Researcher: The target is a two-domain glycosyltransferase from Gammaproteobacteria, possibly just one domain of it: MSNRLSVVMIAKNAADLLPDCLGSVSWADEIIVLDSGSTDNTVELARGLGAQVYTHTDWRGYGIQRQRAQDYATGDWVFDDRYR

The starting binder is a nanobody: QVQLVESGGGVVQTGDSLMLSCTVSGHTSSIFAYGWFRQTPRKQREFVAAINREYGYTIYGNSVKGRFTVSRDNAKNMVYLRMNSLKPEDTAVYFCAVKLSSQALVQRRDRYDYWGQGTQVTVSS

The predicted pose of the binder on its target:
């Protein structure tokens, strides 16, 4: 019997950092990236590497953005991965 | 239905370069990403590199980063792995693989749908 693991993260204009960040969580069954309104290729890059990306540009603080990201997760366990 | 055939393996010396090719045929329009993996007799298949088919974004395993380059030619349905600065620890059977689903990261070996038979690379010290 296996438990599915989801990693969630918030991102904006993070194209330079995402390959390394995603590589560090490659063990996860599902990766959710909540995009806060990127203007670089963050969304396209994240999707192209196998993350599921959802966009919410109406910023109401980090807590709300984290909750939005977590609400998309379908795993039995959810990691909230913070990166710069 | 997708079929993959690797080529370009062989015996080389430490420090040499080698380029592997993978010919992909069948229903190629649904492919999300291509991956290269390698296998030694005592270990599970190790992730080497992947490339997104549509946009060409790449990611590399830590042991090969900076030395290996993955590329693809969508018009020819070819995938390549250029291996520079080869070391004896790069000795393995190298497999190309196709991932159809856009879910799960391209490093996840268990999420690839079709695999080639592999090509042997042997690096002499």

Where does it sit?

Modeller: On a patch of helices, loops and strands, spanning target Pro19 to Ile31 and Asn41 to Gln52. The binder's CDR1 and CDR2 loops lie mainly around the target helix carrying Glu44 and Gly48, while CDR3 reaches across Gly50 toward Ser26 and Asp29. Numbering is sequential along each chain, not by an antibody scheme. None of these binders has been made or assayed; structures and outcomes alike are computed.

Researcher: What happens with Tyr55 to Gly and Leu105 to Pro together in the binder?

Modeller: That mutant scores far below the starting design, our baseline. Tyr55 originally rests against target Glu44, and Leu105 against Leu22, Val25, Ser26, Ile31 and Gly50. The mutant has no reliable placement, and the pair cannot show which mutation is responsible.

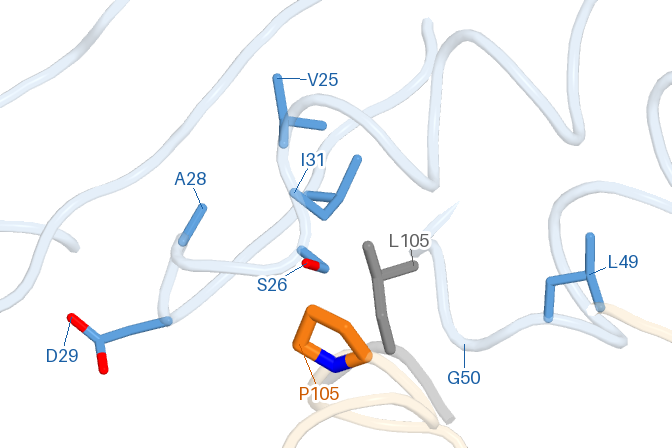
Leu105 to Pro, overlaid on the earlier pose, with the old side chain gray, the new one orange, and target residues including Val25 and Ile31 blue. Each close-up shows one of several predicted models, with close polar atoms joined by dashes; only those that persist from model to model count as bonds in the text.

Researcher: And Ser102 to Thr with Gln103 to Glu?

Modeller: The pair is predicted to be neutral, so the baseline stays. Position 102 only grazes target Gly50 either way. Glu103 gives up glutamine's hydrogen bond to target Gln52 and just brushes Gly50, suggesting that bond is dispensable here.

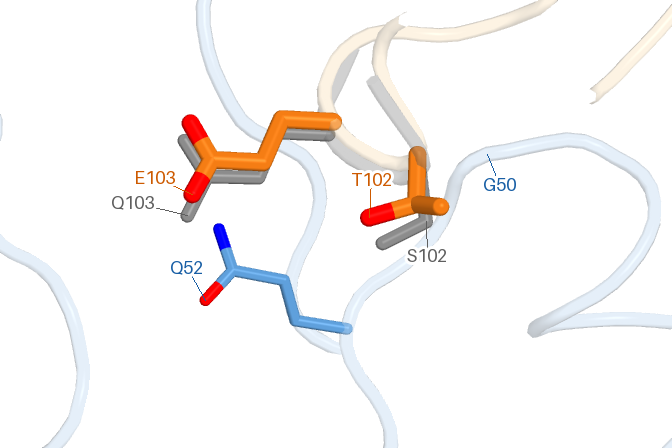
Ser102 to Thr and Gln103 to Glu, with target Gly50 and Gln52.

Researcher: What about Leu105 to Pro alone?

Modeller: It scores level with the baseline and is not kept. Proline retains only Ile31 among leucine's target contacts, but binder Ile59 now meets target Leu22, and binder Gln107 hydrogen-bonds to that residue's backbone, which may compensate. The earlier drop therefore seems to involve Gly55, alone or combined with proline.

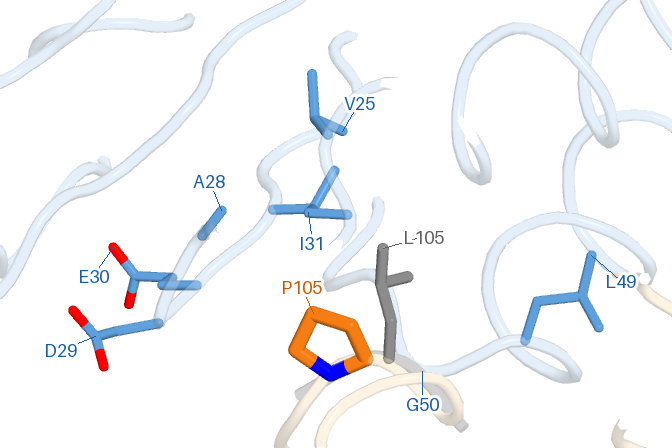
Leu105 to Pro near target Val25, Ile31 and Gly50.

Researcher: How about Tyr55 to Lys with Ile59 to Trp?

Modeller: Together they are predicted to diminish binding sharply. The baseline has Tyr55 against target Glu44 and Ile59 against Pro19 and Leu49; the mutant cannot be placed with confidence. Lysine could in principle pair with Glu44, and tryptophan may be too bulky, but neither effect is isolated.

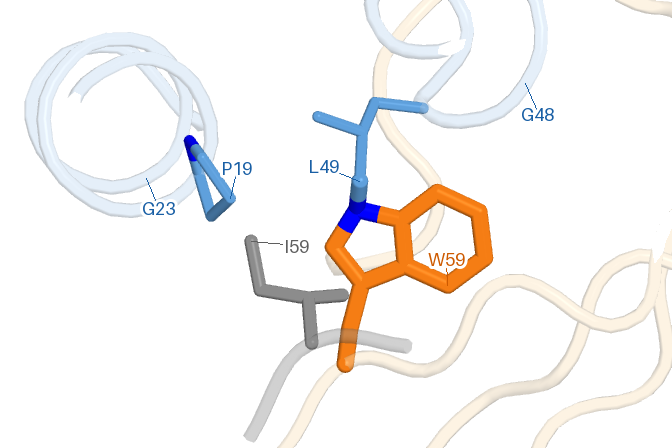
Ile59 to Trp near target Pro19 and Leu49.

Researcher: What does Gln107 to Glu do?

Modeller: This mutant is predicted to bind much more weakly. Gln107 lies against target Ser26, whereas the glutamate version finds no convincing arrangement. The side chains are similar in shape, so the likely problem is negative charge facing a site that already carries Asp20 and Asp29.

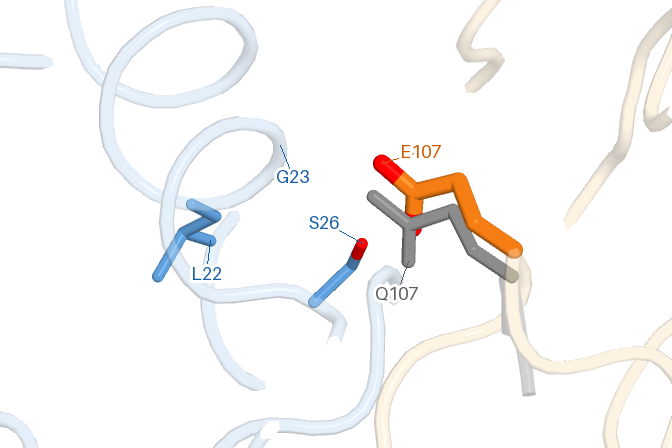
Gln107 to Glu beside target Leu22, Gly23 and Ser26.

Researcher: And Leu105 to Val?

Modeller: It scores below the baseline, with no dependable pose. Shorter, beta-branched valine may fit poorly where leucine meets the hydrophobic patch of target Leu22, Val25 and Ile31. Size alone cannot explain this, since proline is tolerated, perhaps by reshaping the loop.

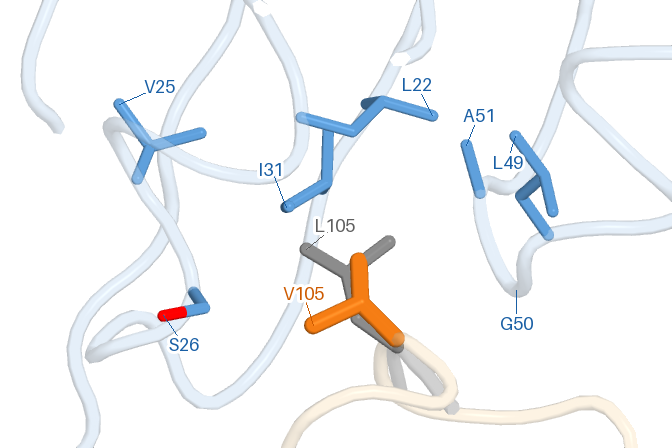
Leu105 to Val among target Leu22, Val25 and Ile31.

Researcher: How does Arg108 to Leu fare?

Modeller: The mutation is predicted to be deleterious. Arg108 forms a salt bridge with target Asp29 and a hydrogen bond to the Ala28 backbone. A leucine side chain can supply neither, which plausibly explains the drop, though the mutant's placement is uncertain.

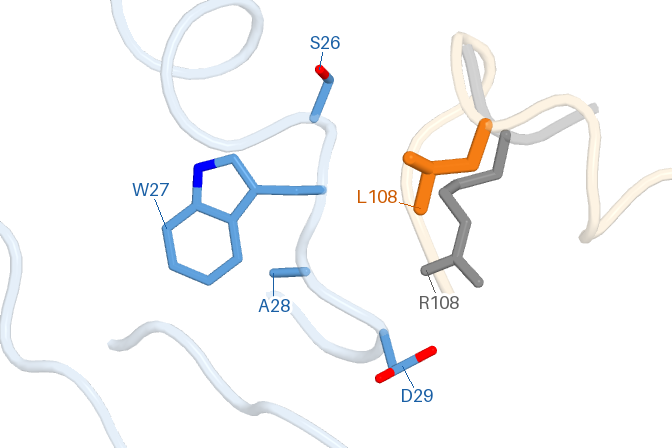
Arg108 to Leu by target Ala28 and Asp29.

Researcher: What about Val106 to Ile?

Modeller: It is predicted to boost binding and becomes the baseline. Both residues nestle against target Leu49 and share a backbone-to-backbone hydrogen bond with it. Isoleucine's extra carbon may fill the space better, but the unchanged contacts do not establish that.

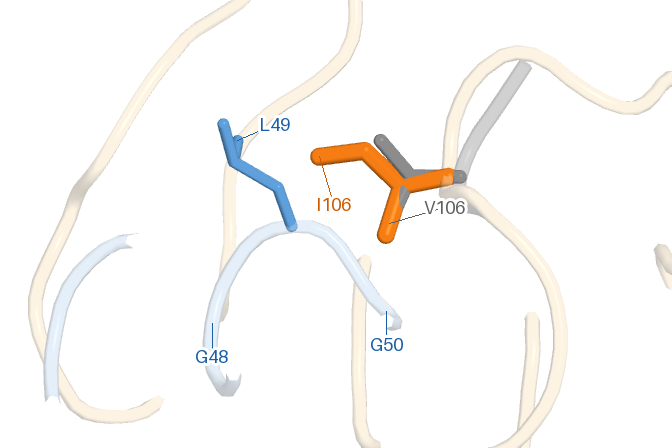
Val106 to Ile beside target Gly48, Leu49 and Gly50.

Researcher: On that baseline, what of Leu105 to Gly with Arg108 to Lys?

Modeller: The pair is predicted to be strongly deleterious, and no trustworthy pose emerges. Glycine removes the side chain covering the hydrophobic patch. Lysine keeps the charge but may not reproduce arginine's contacts with target Ser26, Ala28 and Asp29. Either or both could matter.

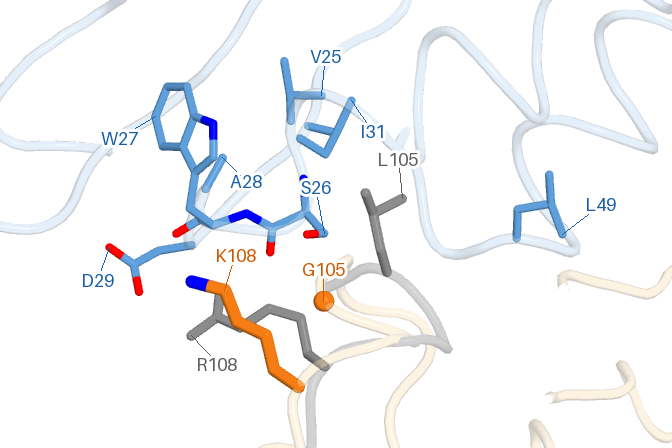
Leu105 to Gly and Arg108 to Lys, overlaid on the earlier pose, with target Val25, Ser26, Asp29 and Ile31.

Researcher: And Tyr55 to His with Arg111 to Lys?

Modeller: This mutant is predicted to bind more tightly, and both mutations carry forward. His55 keeps tyrosine's contact with target Glu44 and adds a hydrogen bond to it. Lys111 loses arginine's bond to the target Asp29 backbone and has no stable partner, while binder Gln107 gains a hydrogen bond to target Ser26. Histidine's ring NH suits a carboxylate, but the gain cannot be assigned to either mutation alone.

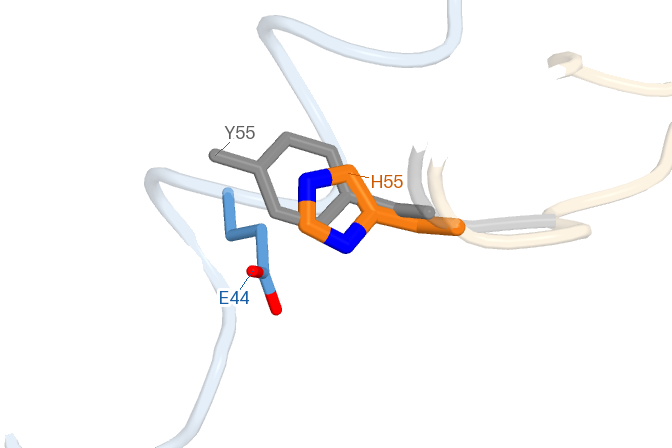
Tyr55 to His next to target Glu44.

Researcher: What happens with Phe32 to Leu?

Modeller: It scores far below the new baseline. Phe32 lies over target Gly48 and Gly50, and the leucine mutant has no clear docking position. Glycines leave the backbone exposed, and a flat aromatic ring probably covers that surface better than a branched chain.

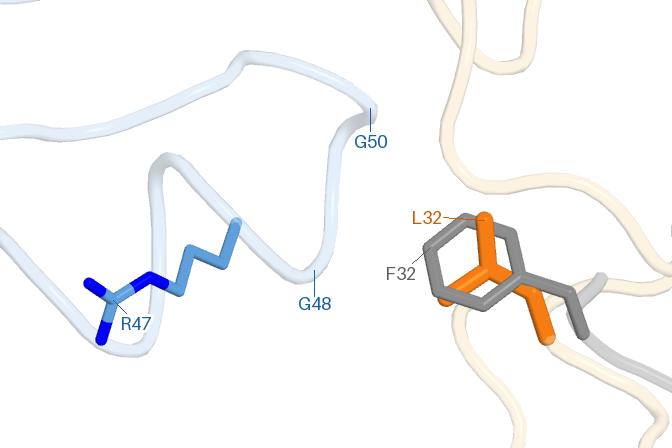
Phe32 to Leu near target Arg47, Gly48 and Gly50.

Researcher: How about Tyr57 to Phe?

Modeller: That is predicted to diminish binding. The ring still touches target Glu44 and Leu45, but without the hydroxyl its hydrogen bonds to Asn41 and Glu44 disappear. Binder His55 also loses hold of Glu44, and Gln107 its bond to target Ser26, so the hydroxyl may support a wider network.

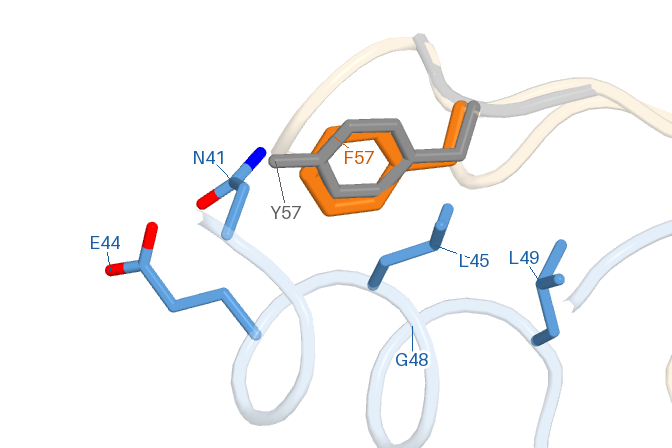
Tyr57 to Phe with target Asn41, Glu44 and Leu45.

Researcher: And Ser102 to Thr by itself?

Modeller: The mutant is predicted to bind more weakly. Serine skims target Gly50 and Gln52, threonine only Gly50. Elsewhere, binder Ile59 gains contact with target Pro19, and Gln107 loses its bond to target Ser26. The local contacts explain little, and the earlier neutral result involves both a partner mutation and a different baseline.

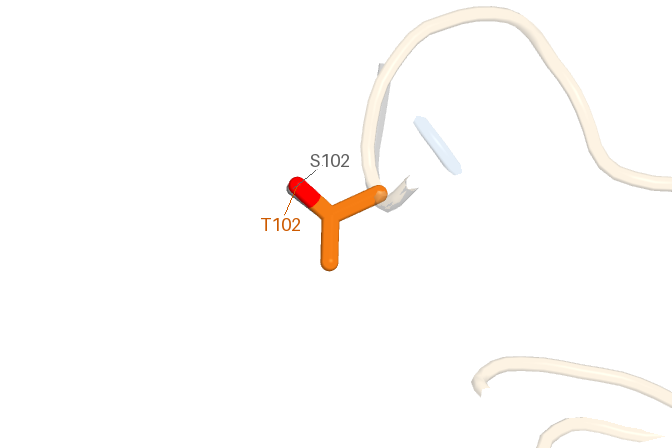
Ser102 to Thr, with no target residue close enough to draw.

Researcher: What does Asn52 to Ser do?

Modeller: It is predicted to diminish binding greatly. Serine still touches target Gly48 but loses asparagine's hydrogen bond to its backbone, perhaps for lack of reach. Again Ile59 gains target Pro19 and Gln107 loses its Ser26 bond, hinting that the binder shifts.

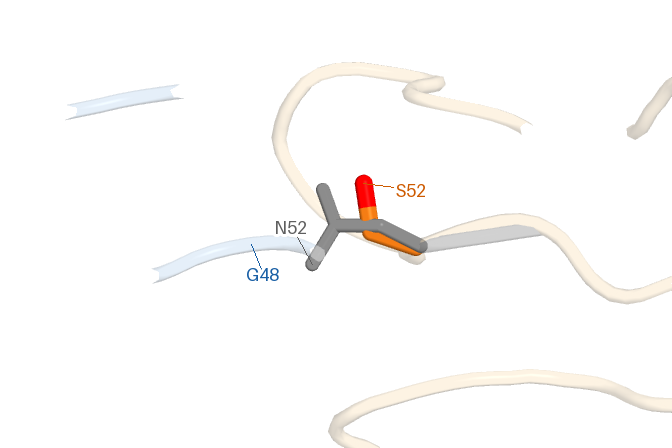
Asn52 to Ser beside target Gly48.

Researcher: How does Ala104 to Gly fare?

Modeller: It is predicted to be beneficial and joins the baseline. The backbone hydrogen bond with target Gly50 persists. Binder Gln103 now settles against target Gln52, and Arg108 adds hydrogen bonds to the target's Ser26 and Trp27 backbone. Glycine's flexibility may let its CDR3 neighbours seat more closely.

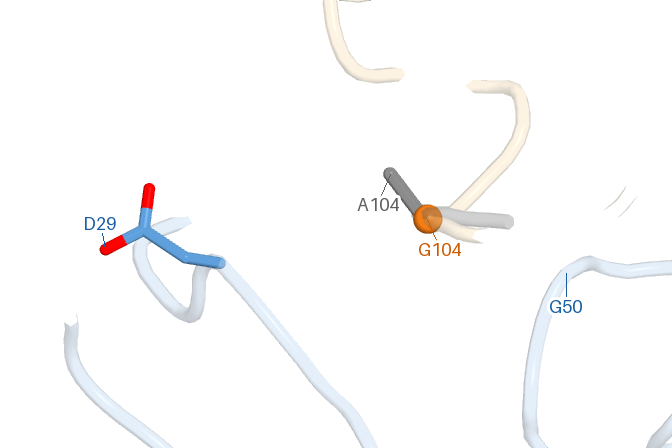
Ala104 to Gly with target Asp29 and Gly50.

Researcher: And Tyr57 to Ser?

Modeller: That scores below the baseline. Serine touches target Gly48 and Leu49, giving up tyrosine's bonds to Asn41 and Glu44 and its packing against Glu44 and Leu45. Taken with the phenylalanine mutant, this suggests the position needs both a hydroxyl and a ring to place it.

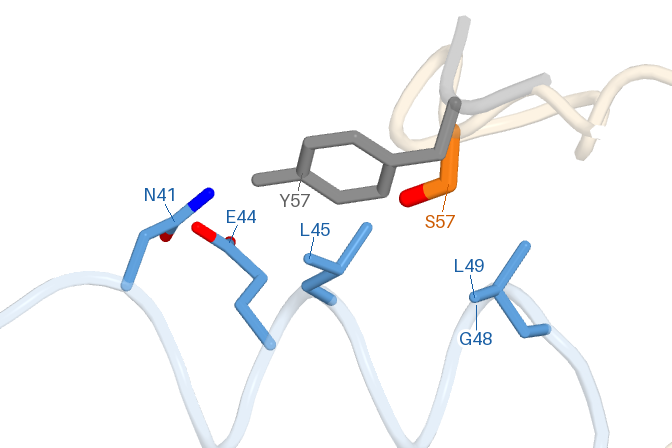
Tyr57 to Ser among target Asn41, Glu44, Leu45, Gly48 and Leu49.

Researcher: Which design is best overall?

Modeller: The one combining Tyr55 to His, Ala104 to Gly, Val106 to Ile and Arg111 to Lys. It scores far above the start, with moderate confidence in its predicted interface: QVQLVESGGGVVQTGDSLMLSCTVSGHTSSIFAYGWFRQTPRKQREFVAAINREHGYTIYGNSVKGRFTVSRDNAKNMVYLRMNSLKPEDTAVYFCAVKLSSQGLIQRRDKYDYWGQGTQVTVSS

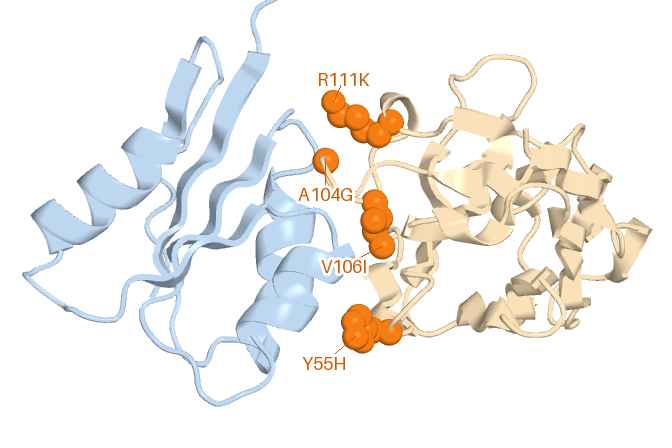
The final complex, with the target pale blue, the binder pale orange, and side chains that differ from the start as orange spheres.

Researcher: So what does this target want from a binder?

Modeller: Around target Gly48 to Gly50, the predictions favor an aromatic Phe32 and backbone pairing through a flexible Gly104 and a hydrophobic Ile106. They prefer Asn52 to serine, although its hydrogen bond is absent from the final model. Near target Glu44 they favor rings that donate hydrogen bonds: Tyr57, and possibly His55, whose benefit appears only alongside Lys111.

Across the site, they favor Leu105 on the hydrophobic patch, with proline tolerated in the starting design, an uncharged polar Gln107 at target Ser26, and Arg108 for Asp29 and the backbone preceding it. They argue against trimming positions 32, 52 or 57, and against Thr102 alone, Val105, Leu108 or Glu107. Binder Asp110 remains close to the like-charged target Asp29, a possible repulsion that none of these mutants examines.